The starting design is a 122-residue nanobody, modelled against a mostly helical face of holo-[acyl-carrier-protein] synthase from Betaproteobacteria. All structures and binding outcomes here come from a prediction model, not from experiment.

Target: MIVGIGVDVIAVARIERVWWRSGQRFARHILSDEELAQFLGQNNPARWLAKRWAAKEAFAKAVGTGMRAPLKWHAITVGHDAHGRPVLGFSPMVRAWLHRRGVAECHLSITDERELACAFVVLEAGEEPVHVA

Starting nanobody: QVQLQESGGGLVQPGGSLTLSCAASGYTEDIDLMGWFRQAPGKENEGVAAILLDDDRTTYADSVKGRFTISRDNAKDTVYLRMNSLKPEDTAIYYCASIFRDREKPKPKQYWGQGTQVTVSS

Modelled complex:
């Protein structure tokens, strides 16, 4: 059962201006430790950051609380599976919080085109208990 | 011209240790952050560790946490990666990477070294 959806679109140039102005202070605000470690190997920092921004905003919209405690930008990780598809990861605190809210799975899709990054998140509940007739 | 020079790679047995170093030279800007990423044959770049040079905060990929330690020289031109408990899956080319900022020119500049090979094989 779908229990939330969210989408976000962000101009890469907006992220680029913040990245140019603030440098690692901006990056450490929005990136988890794992993502910060990955960041140095990226050819296009602004685009890479924009995709993570869009993913985390889309997630916050899907949950419906916005980016408020216990949600923090750096408590959410955008990683990739063995096929290179983006996946969401969470700190232990956020993972437990999502479980208490009935969220069993989080699905993520990210795309970028020229000057935009877009992300889409779907949240699913676990299967409903089967009512034994 | 900015130059990052890695050294310290080599062949080591599983369970062994190596320390990589990266010396930065030829820069006129402030270093914002430095660190390491690696590339194994047929795989994408994997970030390994980074150090933020304003407060020396360190970060690590989950795959190396507890085994690897990033640090820097007091002279602040060199960062190190101490790698303990090495595994065959750590075999890769390790690249030093850095980002420089000039407060008078807002665009950060990003540089990578040529890489140093680490091979973990029994």
């Amino acid at each position: 059962m779908i229990v939330g959806i969210g989408v976000d679109v962000i101009a890469v140039a907006r992220i680029e201006r913040v990245w140019w102005r603030s440098g690692q202070r901006f990056a450490r605000h929005i990136l988890s430790d794992e993502e910060l470690a990955q960041f140095l190997g990226q050819n296009n920092p602004a685009r890479w950051l924009a995709k993570r921004w869009a993913a985390k905003e889309a997630f916050a919209k899907a949950v419906g609380t916005g980016m408020r405690a216990p949600l923090k930008w750096h408590a959410i990780t955008v990683g990739h599976d063995a096929h290179g598809r983006p996946v969401l990861g969470f700190s232990p605190m956020v993972r437990a919080w999502l479980h208490r809210r009935g969220v069993a799975e989080c699905h993520l899709s990210i795309t970028d085109e020229r000057e935009l990054a877009c992300a889409f998140v779907v949240l699913e509940a676990g299967e409903e208990p089967v009512h034994v007739a | 011209q900015v130059q990052l020079q890695e050294s310290g790679g080599g062949l080591v047995q599983p369970g062994g240790s190596l320390t990589l170093s990266c010396a930065a030279s030829g820069y006129t800007e402030d270093i914002d952050l430095m660190g390491w990423f690696r590339q194994a044959p047929g795989k994408e770049n994997e970030g390994v560790a980074a150090i933020l040079l304003d407060d020396d905060r360190t970060t690590y990929a989950d795959s190396v946490k507890g085994r690897f330690t990033i640090s820097r020289d007091n002279a602040k031109d060199t960062v190190y990666l101490r790698m303990n408990s090495l595994k065959p899956e750590d075999t890769a080319i390790y690249y030093c990477a850095s980002i420089f900022r000039d407060r008078e020119k807002p665009k950060p500049k990003q540089y990578w070294g040529q890489g140093t090979q680490v091979t973990v094989s029994s």

Numbering is sequential along each chain, not by an antibody scheme. The binder's CDR3 lies over target Trp19, Trp20 and Leu40, while CDR1 meets Gln24 and Leu40. CDR2 forms salt bridges with target Arg28 and Asp33, and the framework rests against target Gly41. Each mutant is compared with the baseline, the best design so far.

Q: Is P106R predicted to compromise binding?

A: No, it strengthens predicted binding and becomes the baseline. In CDR3, binder Pro106 only grazes target Trp20, whereas arginine packs against it, plausibly because a long, cationic side chain suits an aromatic ring. Binder Asp32 also gains a hydrogen bond to target Trp19, though some contacts elsewhere are lost.

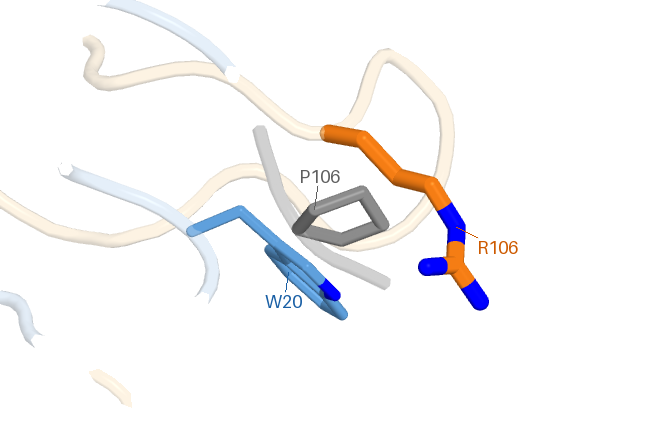
P106R beside target Trp20, with the old binder laid onto the new pose; close-ups show old side chains gray, new ones orange and target residues blue. In every panel, a dashed line is a polar contact in that particular model; some don't hold up in repeat predictions, and the text doesn't count them.

Q: Does D54L+K109L hurt modelled binding?

A: No, it helps, and both substitutions are kept. In CDR2, binder Leu54 gives up the aspartate's salt bridge to target Arg28, keeps its hold on Gln24 and adds packing against Arg25, perhaps along that arginine's nonpolar stem. Binder position 109 skims target Pro45 before and after. Neither substitution is tested alone.

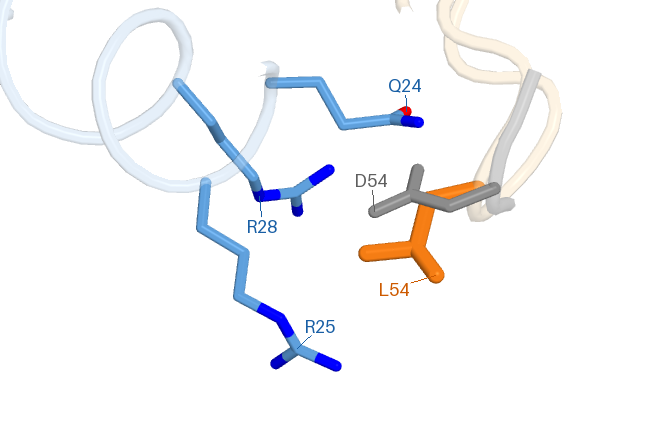
D54L with target Gln24, Arg25 and Arg28.

Q: Does G35R+R103I weaken or strengthen the predicted association?

A: It weakens it greatly. Binder Arg35, in CDR1, bonds to the backbone of target Phe39 and Leu40, where glycine hardly reached. But in CDR3, Ile103 largely loses the arginine's packing on target Trp20, and the pose shifts. The added bulk may push the binder aside.

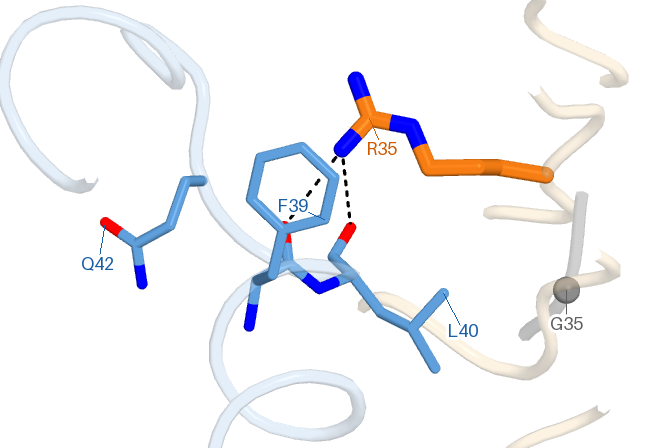
G35R with target Phe39, Leu40 and Gln42.

Q: Would L52W+R101D be expected to bind better or worse than the baseline?

A: Far worse, with no reliable placement on the target. Binder Leu52 normally packs on target Arg28 and Leu36, and binder Arg101 on Trp19, Trp20 and Gly23. Tryptophan may be too large for the first site, or aspartate too short and acidic for the second.

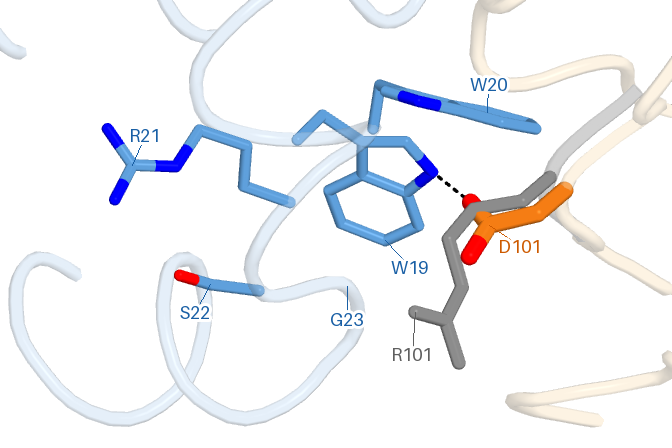
R101D with target residues Trp19 through Gly23.

Q: Does R106A compromise computed binding?

A: Yes, it does. Alanine still packs against target Trp20, but binder Asp32 loses its hydrogen bond to target Trp19. Merely touching Trp20 seems insufficient to replace arginine.

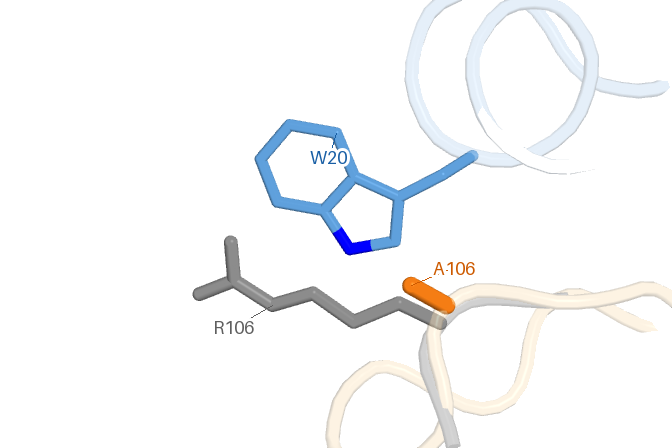
R106A beside target Trp20.

Q: Does D32N+P108L hurt predicted binding?

A: Yes, it hurts. In CDR1, binder Asn32 lacks the aspartate's hydrogen bond to target Trp19 and part of its bonding with Gln24. In CDR3, Leu108 trades proline's contact with target Glu16 for Phe39. The lost acid or a looser loop could be responsible.

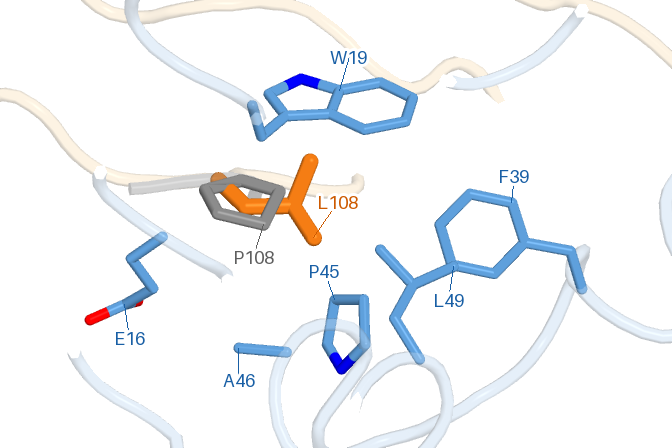
P108L with target Glu16, Trp19, Phe39, Pro45 and Ala46.

Q: Does L33S weaken or strengthen the modelled association?

A: It weakens it severely, leaving no trustworthy pose. Binder Leu33, in CDR1, packs against target Phe39 and Leu40. Small, polar serine probably cannot cover this hydrophobic patch, and here it is the only substitution.

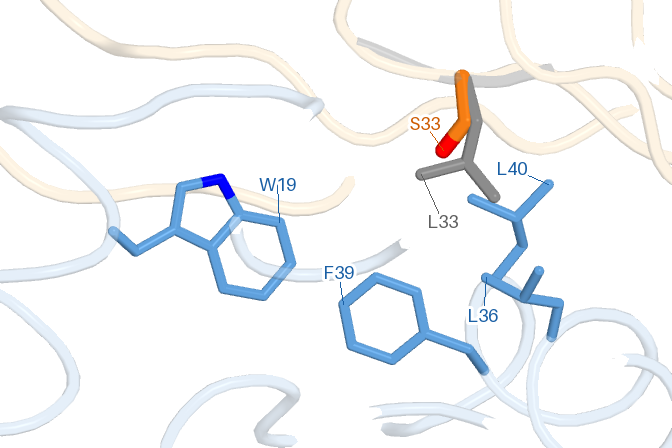
L33S with target Trp19, Leu36, Phe39 and Leu40.

Q: Is D32E+Q110R predicted to bind better or worse than the baseline?

A: Better, and it becomes the new baseline. Binder Glu32 drops the hydrogen bond to target Trp19 but adds one to the Gln24 side chain. In CDR3, Arg110 bonds to the target backbone around Gln42, as glutamine did, while also packing on Gly41 and Gln42 and bonding to Asn43. Longer reach may help at either position.

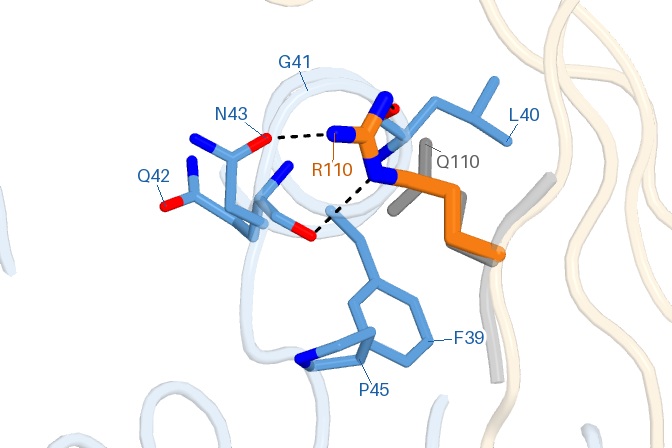
Q110R with target residues Phe39 through Asn43, and Pro45.

Q: Is R106G expected to compromise binding?

A: Yes, badly. Glycine scarcely meets target Trp20, and although binder Lys107 and Pro108 now pack on that ring, binder Glu32 loses its packing on target Trp19. Removing the side chain may also make CDR3 too flexible.

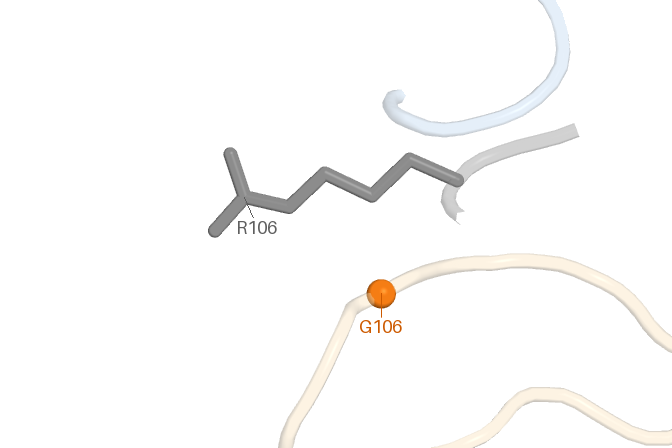
R106G, with the old binder laid onto the new pose and no target residue near enough to draw.

Q: Does L33I+R106W hurt computed binding?

A: Yes, it hurts. Binder Ile33 keeps target Phe39 and adds Gln24 and Leu40. Binder Trp106 packs on target Trp20 as arginine did, but binder Arg103 loses that ring. Broader contact at position 33 is not enough to carry the pair.

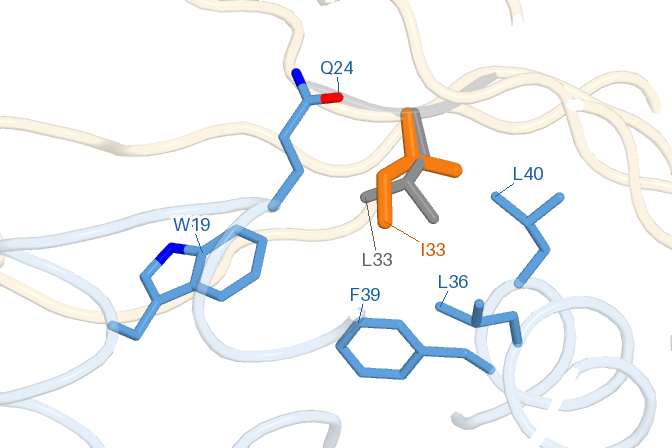
L33I with target Trp19, Gln24, Leu36, Phe39 and Leu40.

Q: Does R106W alone weaken or strengthen the predicted association?

A: It weakens it, so the previous loss need not come from Ile33. Packing on target Trp20 persists, and the contacts offer no explanation. Since proline, alanine, glycine and tryptophan all trail arginine here, its combination of length and charge may matter.

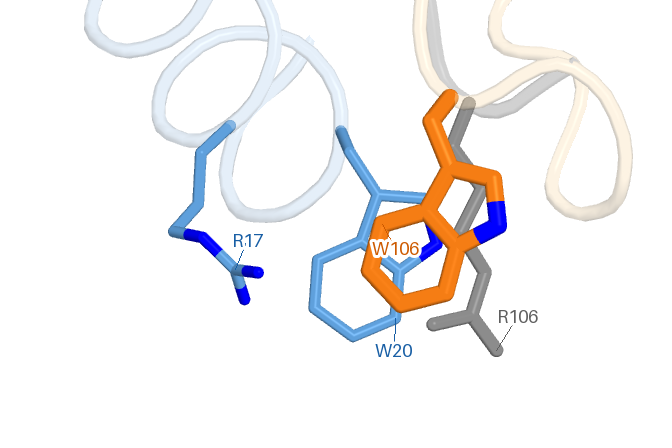
R106W with target Arg17 and Trp20.

Q: Would M34V+R103W be expected to bind better or worse than the baseline?

A: Much worse. Binder position 34, in CDR1, remains at the fringe of target Leu40, and Trp103 still packs on target Trp20, so local contacts explain little. Farther off, framework Asn45 lets go of target Gly41, hinting at a change in how the binder sits.

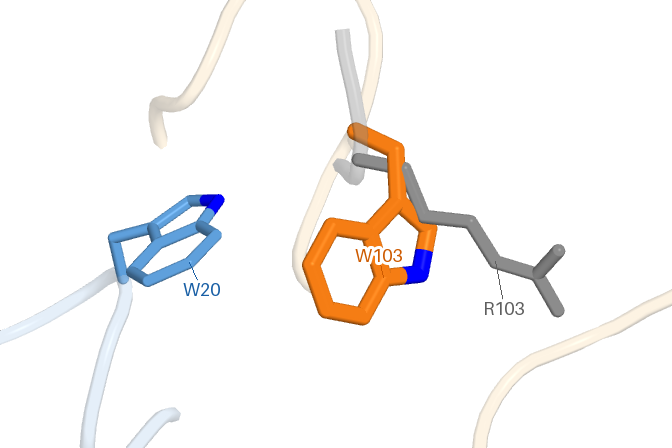
R103W beside target Trp20.

Q: Does R57K+P108Q compromise modelled binding?

A: Yes, it does. In CDR2, binder Lys57 preserves both the salt bridge to target Asp33 and the like-charge approach to Arg28. Binder Gln108 bonds to the backbone of target Trp19 but abandons Pro45 and Ala46. That nonpolar spot may prefer proline's compact ring, though the substitutions are not separated.

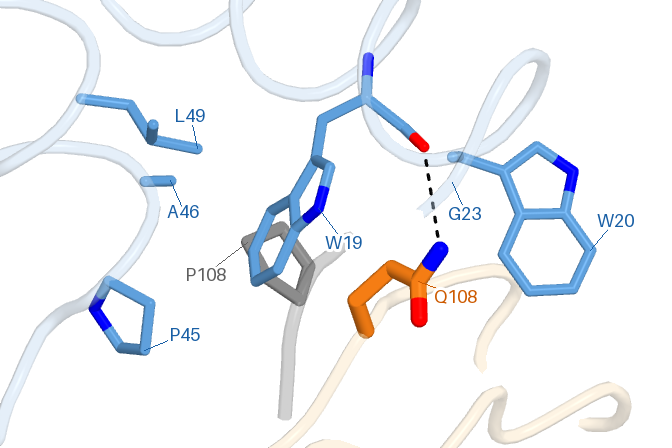
P108Q with target Trp19, Trp20, Pro45 and Ala46.

Q: Does P108G+R110F hurt predicted binding?

A: Yes, so heavily that the model cannot settle on a pose. Glycine removes the binder ring that packs on target Trp19, Pro45 and Ala46. Phenylalanine cannot supply arginine's hydrogen bonds to target Leu40, Gln42 and Asn43. Either loss could unseat CDR3.

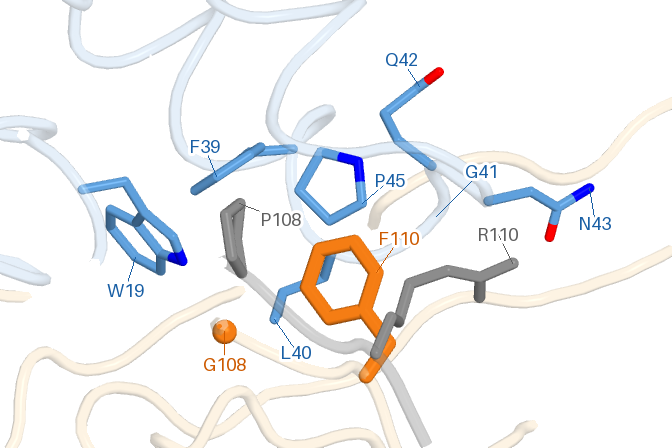
P108G+R110F with target Trp19, Leu40, Gln42, Asn43 and Pro45.

Q: Does L54Q+D102L weaken or strengthen the computed association?

A: It weakens it sharply, and the pose becomes uncertain. Polar glutamine replaces the binder leucine lying on target Gln24 and Arg25. Binder Asp102 only brushes target Trp20, so any role it has may be in shaping CDR3. The cause remains unresolved.

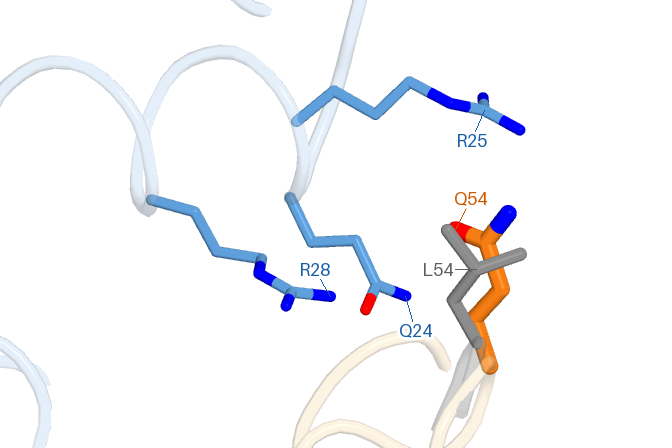
L54Q with target Gln24, Arg25 and Arg28, the mutant laid onto the earlier design's pose.

Q: Is E32F+I99R predicted to bind better or worse than the baseline?

A: Far worse. Binder Phe32 gains packing on target Phe39 but forfeits the hydrogen bonds with Gln24. In CDR3, Arg99 finds target backbone to bond with, yet loses isoleucine's contact with Trp19. It also brings a charge against target Phe39 and Leu40, which is probably costly.

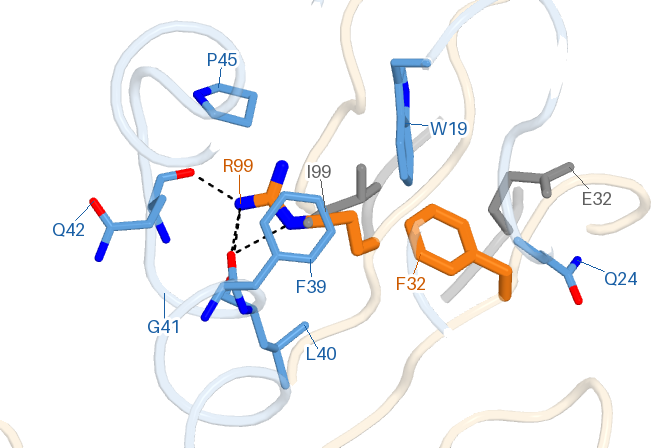
E32F+I99R with target Trp19, Gln24, Phe39, Leu40 and Gln42.

Q: Is L54V+T59S expected to compromise binding?

A: Yes, it is. The shorter binder Val54 no longer reaches target Arg25. Also in CDR2, Ser59 gains hydrogen bonds to the backbone of target Asp33 and Ala37 but loses threonine's packing on Asp33. The new bonds apparently do not offset the contacts lost here and elsewhere.

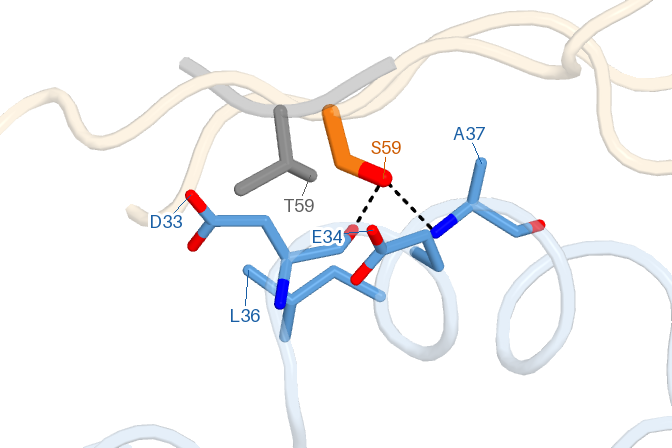
T59S with target Asp33, Glu34, Leu36 and Ala37.

Q: Does L53F+A97Y hurt modelled binding?

A: Yes, drastically, and no dependable pose emerges. Binder Leu53, in CDR2, is only marginally in contact with target Gln24, while Ala97, at the base of CDR3, sits against target Leu40. Tyrosine may not fit there, though Phe53 could also disturb its own loop.

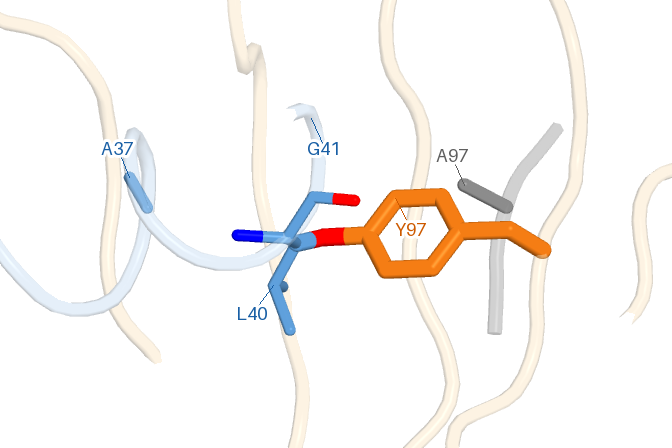
A97Y with target Ala37, Leu40 and Gly41.

The best design overall carries D32E+D54L+P106R+K109L+Q110R. It is predicted to bind far better than the start, with a confidently modelled interface.

Final nanobody: QVQLQESGGGLVQPGGSLTLSCAASGYTEDIELMGWFRQAPGKENEGVAAILLLDDRTTYADSVKGRFTISRDNAKDTVYLRMNSLKPEDTAIYYCASIFRDREKRKPLRYWGQGTQVTVSS

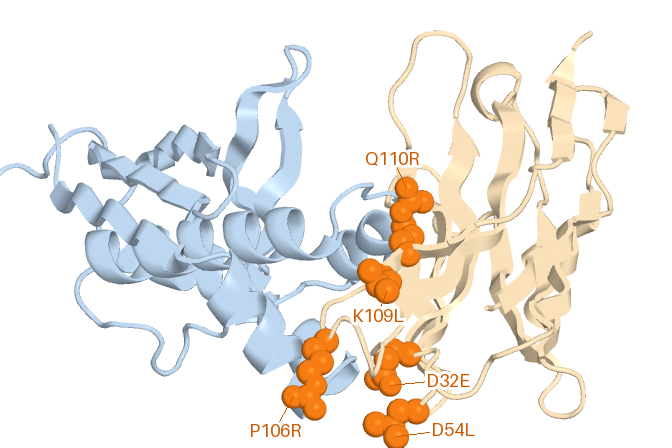
The whole final complex, target pale blue and binder pale orange, with side chains that differ from the start as orange spheres.

On this target, the predictions favor hydrophobic cover for Trp19, Phe39 and Leu40, supplied by binder Leu33, Ile99 and a small Ala97, with Pro108 spanning target Trp19, Pro45 and Ala46. They favor arginines around target Trp20, at binder positions 101, 103 and especially 106. The best-supported choices are Arg106 and a nonpolar residue at 33, since these positions are tested singly.

Evidence from paired substitutions favors binder Glu32 bonding to target Gln24, Leu54 lying along target Arg25, and Arg110 bonding to target Leu40, Gln42 and Asn43. Salt bridges from binder Asp55 and Arg57 to target Arg28 and Asp33 remain in the final model.

The predictions argue against polar or charged side chains on the hydrophobic patch, added bulk at binder positions 35, 52 and 97, and replacing Arg106 or Pro108. Extra hydrogen bonds to the target backbone do not by themselves signal better predicted binding.